# Side-chain changes in a minibinder against LptB

LptB is the ATP-binding protein of the bacterial lipopolysaccharide export system. The site considered here combines helical surface with neighbouring loops, and presents both hydrophobic and charged side chains.

Target sequence: MATLTAKNLAKAYKGRRVVEDVSLTVNSGEIVGLLGPNGAGKTTTFYMVVGIVPRDAGNIIIDDEDISLLPLHARARRGIGYLPQEASIFRRLSVFDNLMAVLQIRDDLTAEQREDRANELMEEFHIEHLRDSMGQALSGGERRRVEIARALAANPKFILLDEPFAGVDPISVIDIKRIIEHLRDSGSAC

Starting binder, 64 residues: MVEFFKIIKKGGEYYVIFKLSPDDTLVFRFDADDEKFKYLLKLIKKMDGEEVFELFIHNFPPIN

Backbone model:
Amino acid sequence: MATLTAKNLAKAYKGRRVVEDVSLTVNSGEIVGLLGPNGAGKTTTFYMVVGIVPRDAGNIIIDDEDISLLPLHARARRGIGYLPQEASIFRRLSVFDNLMAVLQIRDDLTAEQREDRANELMEEFHIEHLRDSMGQALSGGERRRVEIARALAANPKFILLDEPFAGVDPISVIDIKRIIEHLRDSGSAC
Amino acid sequence: MVEFFKIIKKGGEYYVIFKLSPDDTLVFRFDADDEKFKYLLKLIKKMDGEEVFELFIHNFPPIN
Repeated sequence: MATLTAKNLAKAYKGRRVVEDVSLTVNSGEIVGLLGPNGAGKTTTFYMVVGIVPRDAGNIIIDDEDISLLPLHARARRGIGYLPQEASIFRRLSVFDNLMAVLQIRDDLTAEQREDRANELMEEFHIEHLRDSMGQALSGGERRRVEIARALAANPKFILLDEPFAGVDPISVIDIKRIIEHLRDSGSAC
Repeated sequence: MVEFFKIIKKGGEYYVIFKLSPDDTLVFRFDADDEKFKYLLKLIKKMDGEEVFELFIHNFPPIN
């Protein structure tokens, strides 16, 4: 079990404080999502935790390691995953290759295990029939399934979802939530 | 945000270069015999520069 802690984060832009004093704790296997319109503070908080923007104050800690000064890639390798609100699908890659682009970077998997994992995720997210479809050809619900599956392909300890269901049809939202809860309960990503 | 990216092979290495603005260039270096990069190379040739940049900045250290 691992714990991600943000303590007393602050960020200001041009003298305007967007985040004043925000703390949060996420245990491994928990999924933290931003839902609905929130003002800039929630997204900016996630940006500081992930390493997209520098914090003005506070600390970000995984277990006993202060990671506040680490760059994005180093934080990601320590288990932080992030799904932005905007469409992030690789438009000219197939669904399979969207997953493989992330799986190929993992050091803990063999080539066969990477392909097996891609197939497993496609089955879990009910997108196996789209294997060879290009990302740009997907509907909003299909695209989001692939994007979430790709975020999970990195095997994060903590995943931050920034408005993950914005613009997704209600039936897909229900289905995706069930899939994520199932994978959380049965997966090793906890 | 990414004006362009290009891939250069020089010596035993690949350089993936992103031009972010007239004065801002980000460079990534990989060994030419790195099997993980060889597979990735096939994928990124199909991707646009913003997509490649997003994948790289989250996963690899730049050299500059």

All structures were computed, and the binding outcomes rest on those predictions rather than on measurements.

Binder helix 1 initially lay along target Leu93, Asp97, Met100, Ala101 and Gln104, while helix 2 reached target Phe90, Arg91, Ile105 and Leu72. Every change below was made in the binder. Each variant was built from, and compared with, the baseline, meaning the best design up to that point.

## Leu40→Ile + Glu51→Met

Introducing Leu40→Ile + Glu51→Met gave a large decline in predicted binding. Leu40, in helix 1, had rested on target Ala101. Glu51, in helix 2, had lain against target Phe90 and hydrogen-bonded to the Arg91 backbone. Methionine cannot make a comparable bond, and isoleucine branches nearer the backbone than leucine. Either could have mattered, but the variant could not be placed reliably on the target.

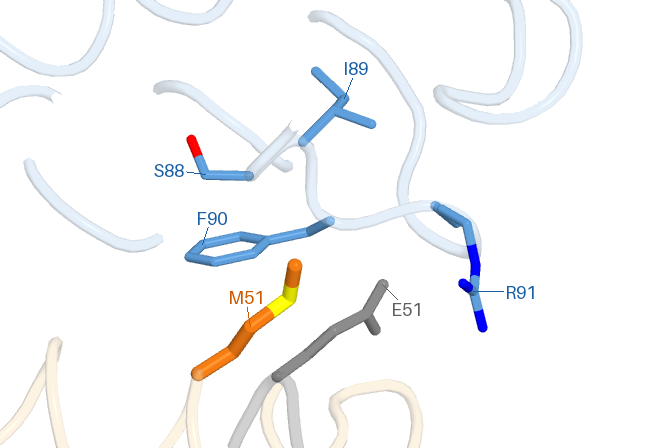
Glu51→Met near target Phe90 and Arg91, with the old side chain gray, the new one orange and target residues blue. The close-ups each come from a single predicted structure, whose polar contacts are dashed; the discussion ignores those that don't recur across predictions.

## Lys46→Gly + Glu51→Asn

With Lys46→Gly + Glu51→Asn applied, expected binding went down sharply. No dependable complex emerged. Glycine removed the helix 1 side chain that had covered target Leu93, and it also tends to destabilize helices. Asparagine, though polar, may have been too short to reach the target Arg91 backbone.

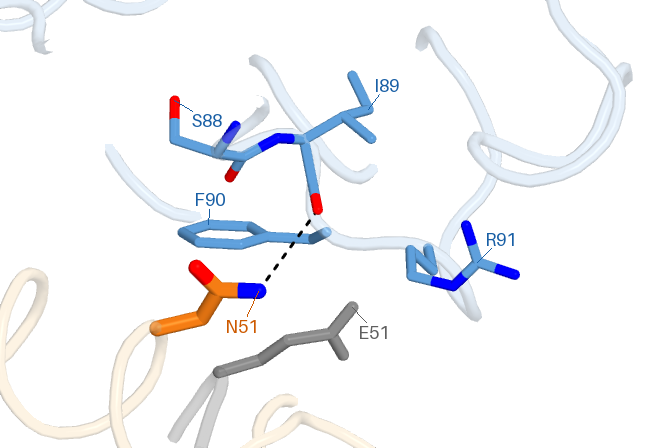
Glu51→Asn beside target Ile89, Phe90 and Arg91.

## Lys36→Arg + Asn59→Tyr

The Lys36→Arg + Asn59→Tyr variant was predicted to be better able to bind, and it became the baseline. In helix 1, Lys36 had formed a salt bridge with target Asp107. Arginine instead hydrogen-bonded to the target Gln104 backbone and lay against Gln104, Asp107 and Arg114, despite sharing the last residue's positive charge.

In helix 2, Asn59 had touched target Ile105, whereas tyrosine covered Val102 as well. An aromatic ring plausibly suited this hydrophobic patch better than a small amide. Elsewhere, binder Leu43 gained target Leu93 and binder Leu55 lost Ile105. The benefit could not be assigned to either change alone.

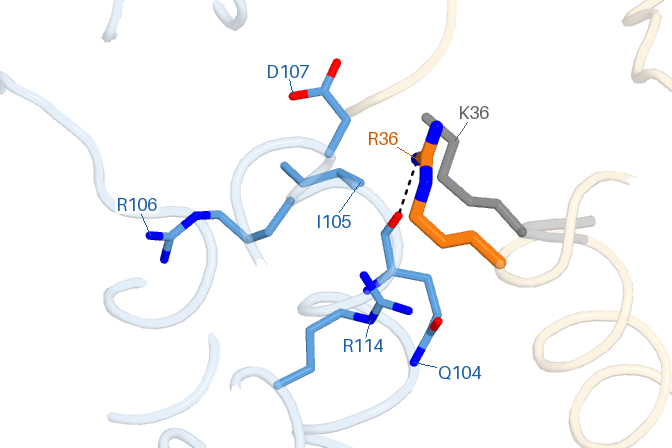
Lys36→Arg among target Gln104, Asp107 and Arg114.

## His58→Arg + Pro61→Glu

Introducing His58→Arg + Pro61→Glu lowered predicted binding. His58, in helix 2, had sat against target Leu72, but arginine only grazed that residue and its neighbours. Loop position 61 still met target His73. Trading a compact ring for a flexible charged chain may have loosened the fit, as may losing proline's rigidity.

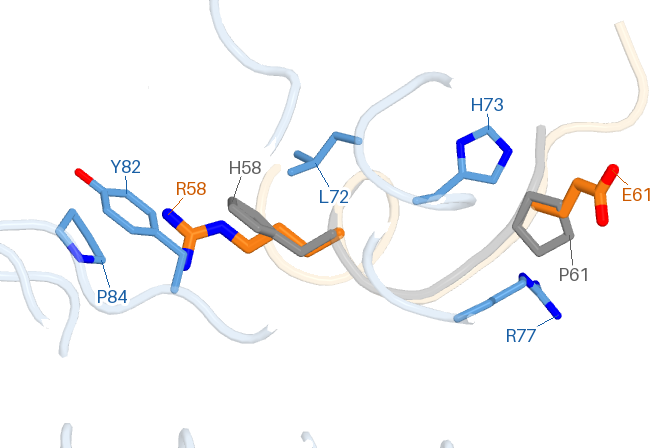
His58→Arg + Pro61→Glu near target Leu72, His73 and Tyr82.

## Arg36→Tyr + Phe60→Val

Arg36→Tyr + Phe60→Val brought a steep decline in modelled binding. Tyr36 touched target Ile105 and kept none of arginine's contacts, while loop position 60 stayed on Ile105. The binder shifted: its Asp23 and Asp24 reached target Tyr13, but its Tyr39 left Met100 and its Leu40 left Ala101 and Gln104. The new contacts apparently did not compensate for displacing helix 1.

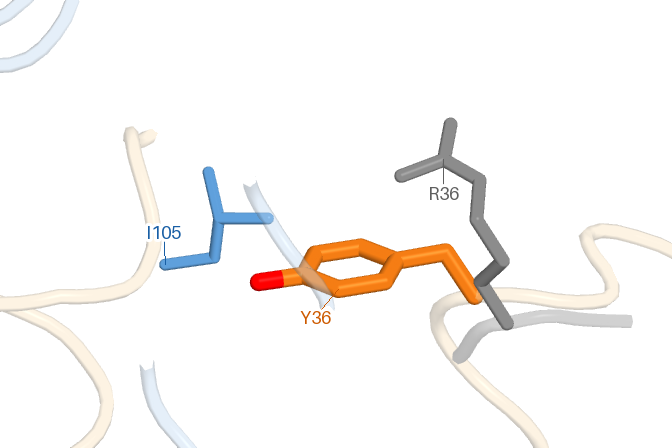
Arg36→Tyr beside target Ile105, with the old binder laid onto the new pose.

## Glu35→Tyr + Leu43→Ala

When Glu35→Tyr + Leu43→Ala was applied, predicted binding fell far below the baseline. The binder's position became uncertain. Both residues lay in helix 1, where Glu35 had formed a salt bridge with target Arg114 and Leu43 had spanned target Leu93, Asp97 and Ala101. Tyrosine removed the complementary charge, and alanine was probably too small to fill leucine's space.

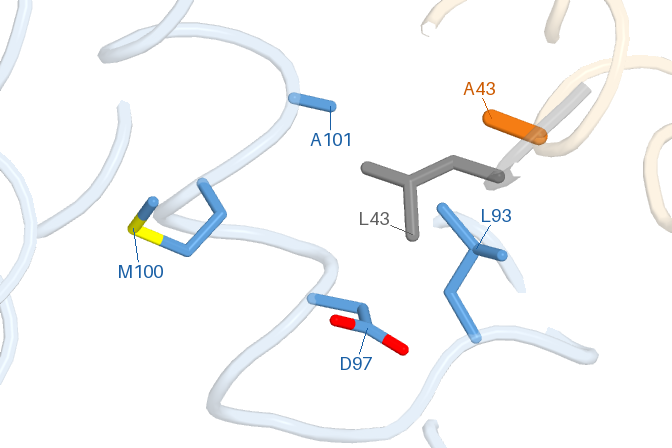
Leu43→Ala facing target Leu93, Asp97, Met100 and Ala101.

## Glu35→Gly + Leu55→Thr

The Glu35→Gly + Leu55→Thr variant was predicted to be much less able to bind. Glycine gave up the salt bridge to target Arg114. In helix 2, Leu55 had nestled against target Phe90, Ala101 and Val102, but the shorter, more polar threonine merely brushed Phe90 and Ala101. Both losses probably outweighed a new contact between binder Lys46 and target Arg92.

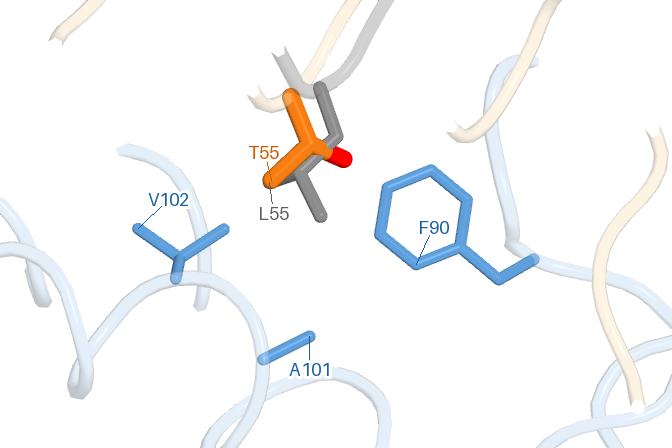
Leu55→Thr opposite target Phe90, Ala101 and Val102.

## Glu35→Trp + Met47→Tyr

Introducing Glu35→Trp + Met47→Tyr greatly lowered expected binding. The model offered no trustworthy arrangement. Tryptophan could not preserve the salt bridge to target Arg114. Met47, in the loop between the helices, had fitted against target Phe90 and Leu93, where a rigid ring may have been harder to accommodate than a flexible chain.

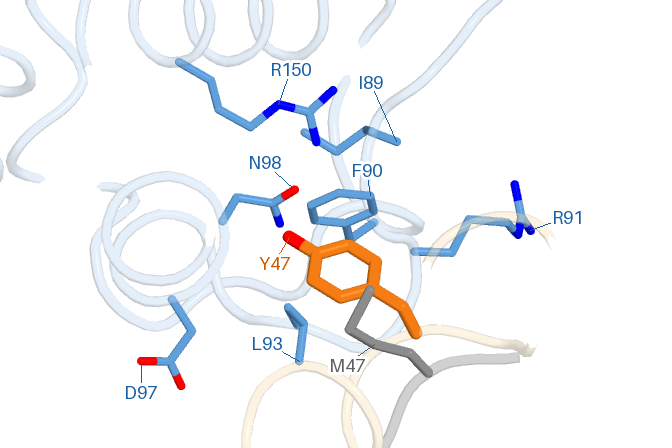
Met47→Tyr near target Phe90 and Leu93, with the variant laid onto the earlier design's pose.

## Leu40→Ser + Pro61→Asn

Leu40→Ser + Pro61→Asn produced a large decline in computed binding. Leu40 had covered target Ala101 and Gln104, whereas serine scarcely reached Gln104. Position 61 moved from target His73 to Arg77. Lost hydrophobic bulk in helix 1 was a likely cause, although the loop change could have contributed.

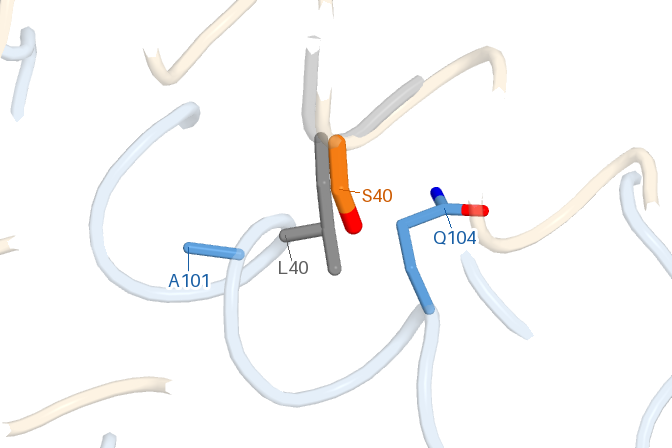
Leu40→Ser beside target Ala101 and Gln104.

## Asp48→Glu + Ile57→Lys

With Asp48→Glu + Ile57→Lys applied, predicted binding went up, and this variant became the baseline. Loop residue Asp48 had made no lasting target contact. Glutamate, with the same charge but one more methylene group, formed a salt bridge with target Arg91. In helix 2, Lys57 kept isoleucine's contact with target Leu72, presumably through its hydrocarbon stem. Binder Leu55 lost target Ala101. The added reach of glutamate offered a plausible explanation, but neither change was tested alone.

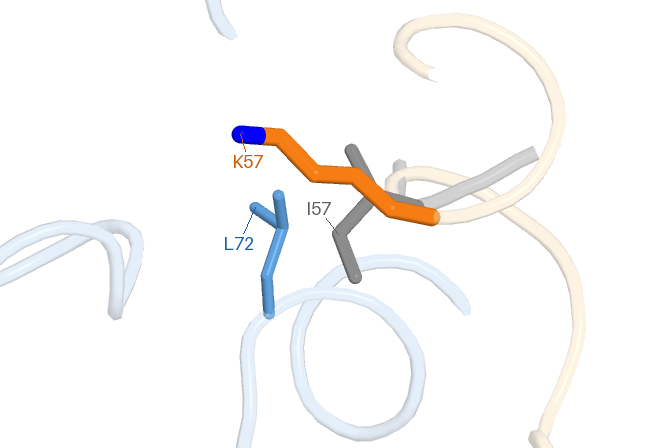
Ile57→Lys against target Leu72.

## Tyr39→Asn + Pro61→Glu

The Tyr39→Asn + Pro61→Glu variant was expected to be far less able to bind. Tyr39, in helix 1, had covered target Met100 and Gln104, but asparagine retained only Gln104. Binder Arg36 moved its hydrogen bond from the target Gln104 backbone to that of Ile105. Closer contact of Glu61 with target His73, and new contacts by binder Leu43 and Leu55, apparently did not make up for the missing ring.

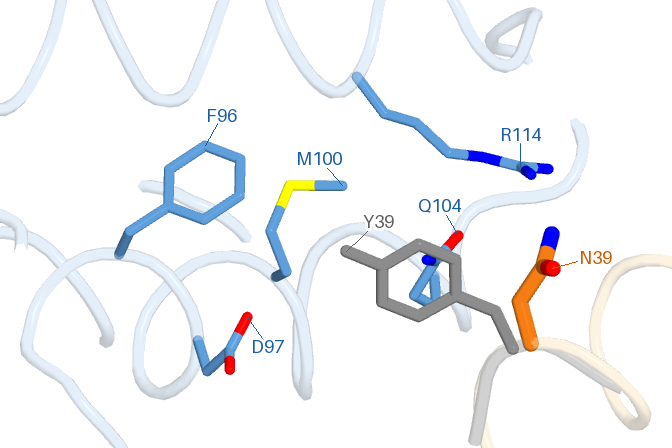
Tyr39→Asn near target Met100 and Gln104.

## Asp34→Ile + Tyr39→Asn

Introducing Asp34→Ile + Tyr39→Asn sharply lowered predicted binding. Loop position 34 had no persistent target contact in either form. Asn39 lost target Met100 and only skimmed Gln104. Binder Leu43 gained Met100 but left Leu93, Leu40 left Ala101, and Pro62 left His73, suggesting that the disturbance spread across the interface.

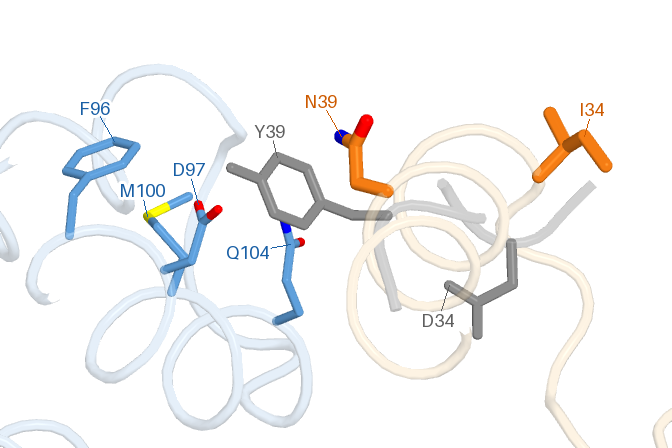
Asp34→Ile + Tyr39→Asn, shown with target Phe96, Met100 and Gln104.

## Pro22→Glu + Tyr39→Asn

Pro22→Glu + Tyr39→Asn gave a decline in modelled binding. Neither residue at loop position 22 engaged the target steadily. Asn39 again kept target Gln104 without Met100, and binder Arg36 again switched to the Ile105 backbone. Tyr39→Asn had now fared poorly with three different partners, which implicated the loss of the ring. The contacts did not explain why this decline was smaller.

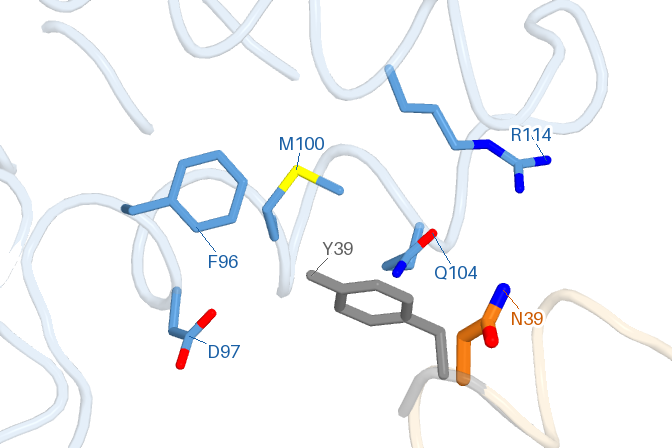
Tyr39→Asn facing target Asp97, Met100 and Gln104.

## Met47→Gln + Glu48→Val

When Met47→Gln + Glu48→Val was applied, expected binding went down steeply. No reliable binding position was found. Glutamine put a polar amide where methionine had met target Phe90 and Leu93, and valine could not form the salt bridge to Arg91. The loop thus appeared to lose both its hydrophobic and its electrostatic match.

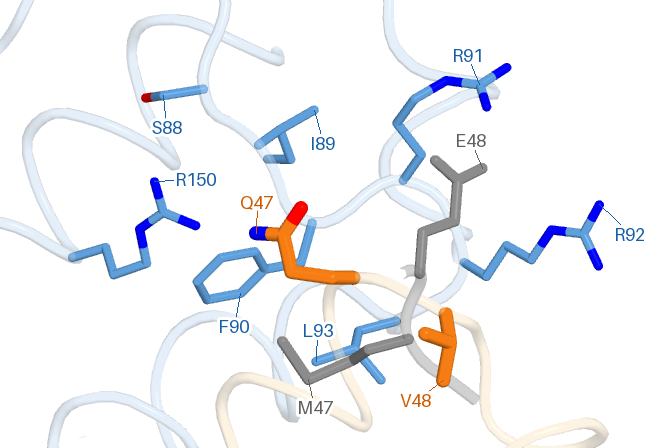
Met47→Gln + Glu48→Val near target Phe90, Arg91 and Leu93, with the variant laid onto the earlier design's pose.

## Lys57→Gln + Tyr59→Glu

The Lys57→Gln + Tyr59→Glu variant was predicted to be much less able to bind. Its placement was unresolved. Lys57 had touched target Leu72, and Tyr59 had occupied the patch formed by target Val102, Ile105 and Ala154. Burying a carboxylate among such nonpolar groups would be costly, though glutamine's share in the outcome remained unknown.

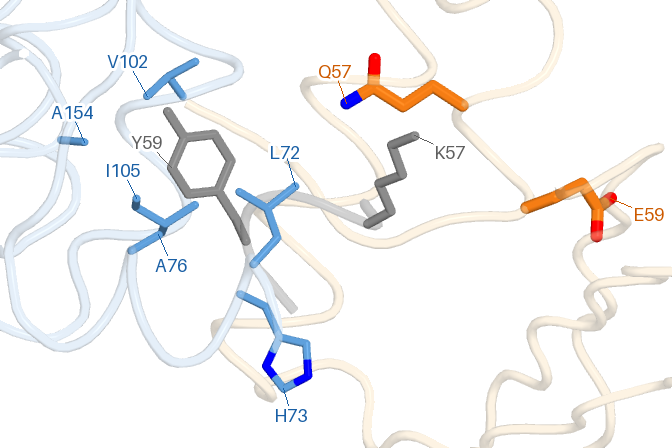
Lys57→Gln + Tyr59→Glu near target Leu72, Val102, Ile105 and Ala154, with the variant laid onto the earlier design's pose.

## Glu51→Arg + Pro62→Thr

Introducing Glu51→Arg + Pro62→Thr lowered computed binding. Arg51 still lay against target Phe90 but lost the hydrogen bond to the Arg91 backbone, consistent with arginine being a donor where glutamate was an acceptor. In the terminal loop, Thr62 gave up proline's contact with target His73. Binder Pro61 settled on His73 and Glu48 reached Arg92, perhaps compensating in part.

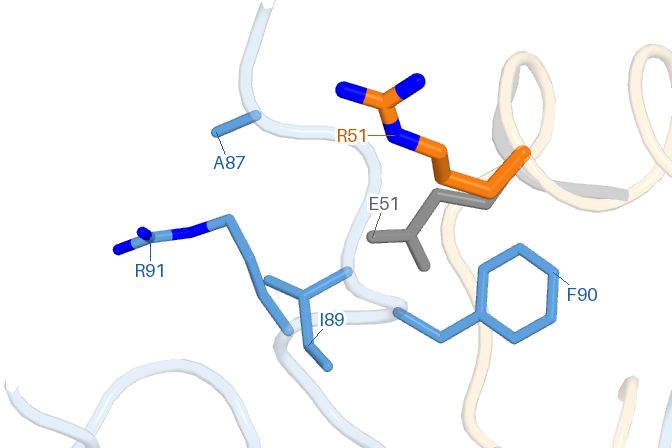
Glu51→Arg beside target Phe90 and Arg91.

## Leu43→Ser + Lys46→Phe

Leu43→Ser + Lys46→Phe caused a large decline in predicted binding. The complex could not be modelled with confidence. Both original residues had touched target Leu93, with Leu43 also reaching Asp97 and Ala101. Serine, like alanine earlier, probably left this space underfilled, while phenylalanine may have fitted less readily than flexible lysine.

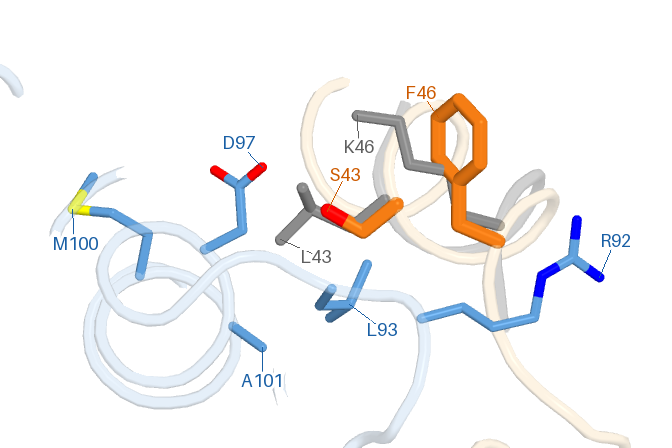
Leu43→Ser + Lys46→Phe around target Leu93, Asp97 and Ala101.

## Leu55→Ala + Tyr59→Phe

With Leu55→Ala + Tyr59→Phe applied, expected binding dropped greatly. The binder again lacked a credible position. Alanine removed most of the side chain that had met target Phe90. Phenylalanine kept the ring that had faced target Val102, Ile105 and Ala154, losing only a hydroxyl. Together with the threonine variant, this suggested a need for bulk at position 55, without excluding a role for the hydroxyl.

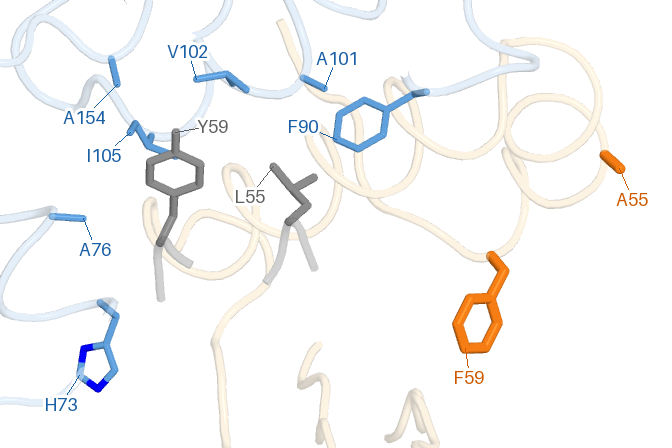
Leu55→Ala + Tyr59→Phe near target Phe90, Val102 and Ile105, with the variant laid onto the earlier design's pose.

## The resulting design

The best design carried Lys36→Arg + Asp48→Glu + Ile57→Lys + Asn59→Tyr. It was predicted to bind far better than the starting binder, with a confidently modelled interface.

Final sequence: MVEFFKIIKKGGEYYVIFKLSPDDTLVFRFDADDERFKYLLKLIKKMEGEEVFELFKHYFPPIN

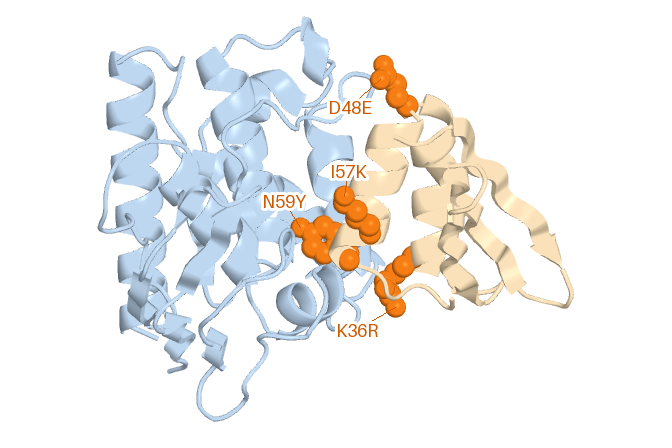
The whole final complex, with the target pale blue, the binder pale orange and side chains that differ from the start as orange spheres.

## What LptB asks of a binder

Because changes came in pairs, preferences at single positions remain inferences. The predictions favored a substantial hydrophobic face: binder Tyr39 over target Met100, Leu40 and Leu43 around Ala101, Met47 and Leu55 against Phe90, and Tyr59 on Val102, Ile105 and Ala154. At the margins, they favored binder Lys46 on target Leu93, Lys57 and His58 on Leu72, and proline near His73.

They also favored polar side chains with enough reach: binder Arg36 to the target Gln104 backbone, Glu48 to the Arg91 side chain, and Glu51 to its backbone. Every variant replacing binder Glu35 fared poorly too, although its salt bridge to target Arg114 was not among the final contacts.

The predictions argued against small or polar replacements at binder positions 39, 40, 43 and 55, a negative charge at 59, and removal of these glutamates. Hydrophobicity alone did not appear sufficient, since variants carrying Ile40 or Tyr47 also fared badly. The favored binder matched the shape of the nonpolar surface and met the polar groups around it with complementary partners.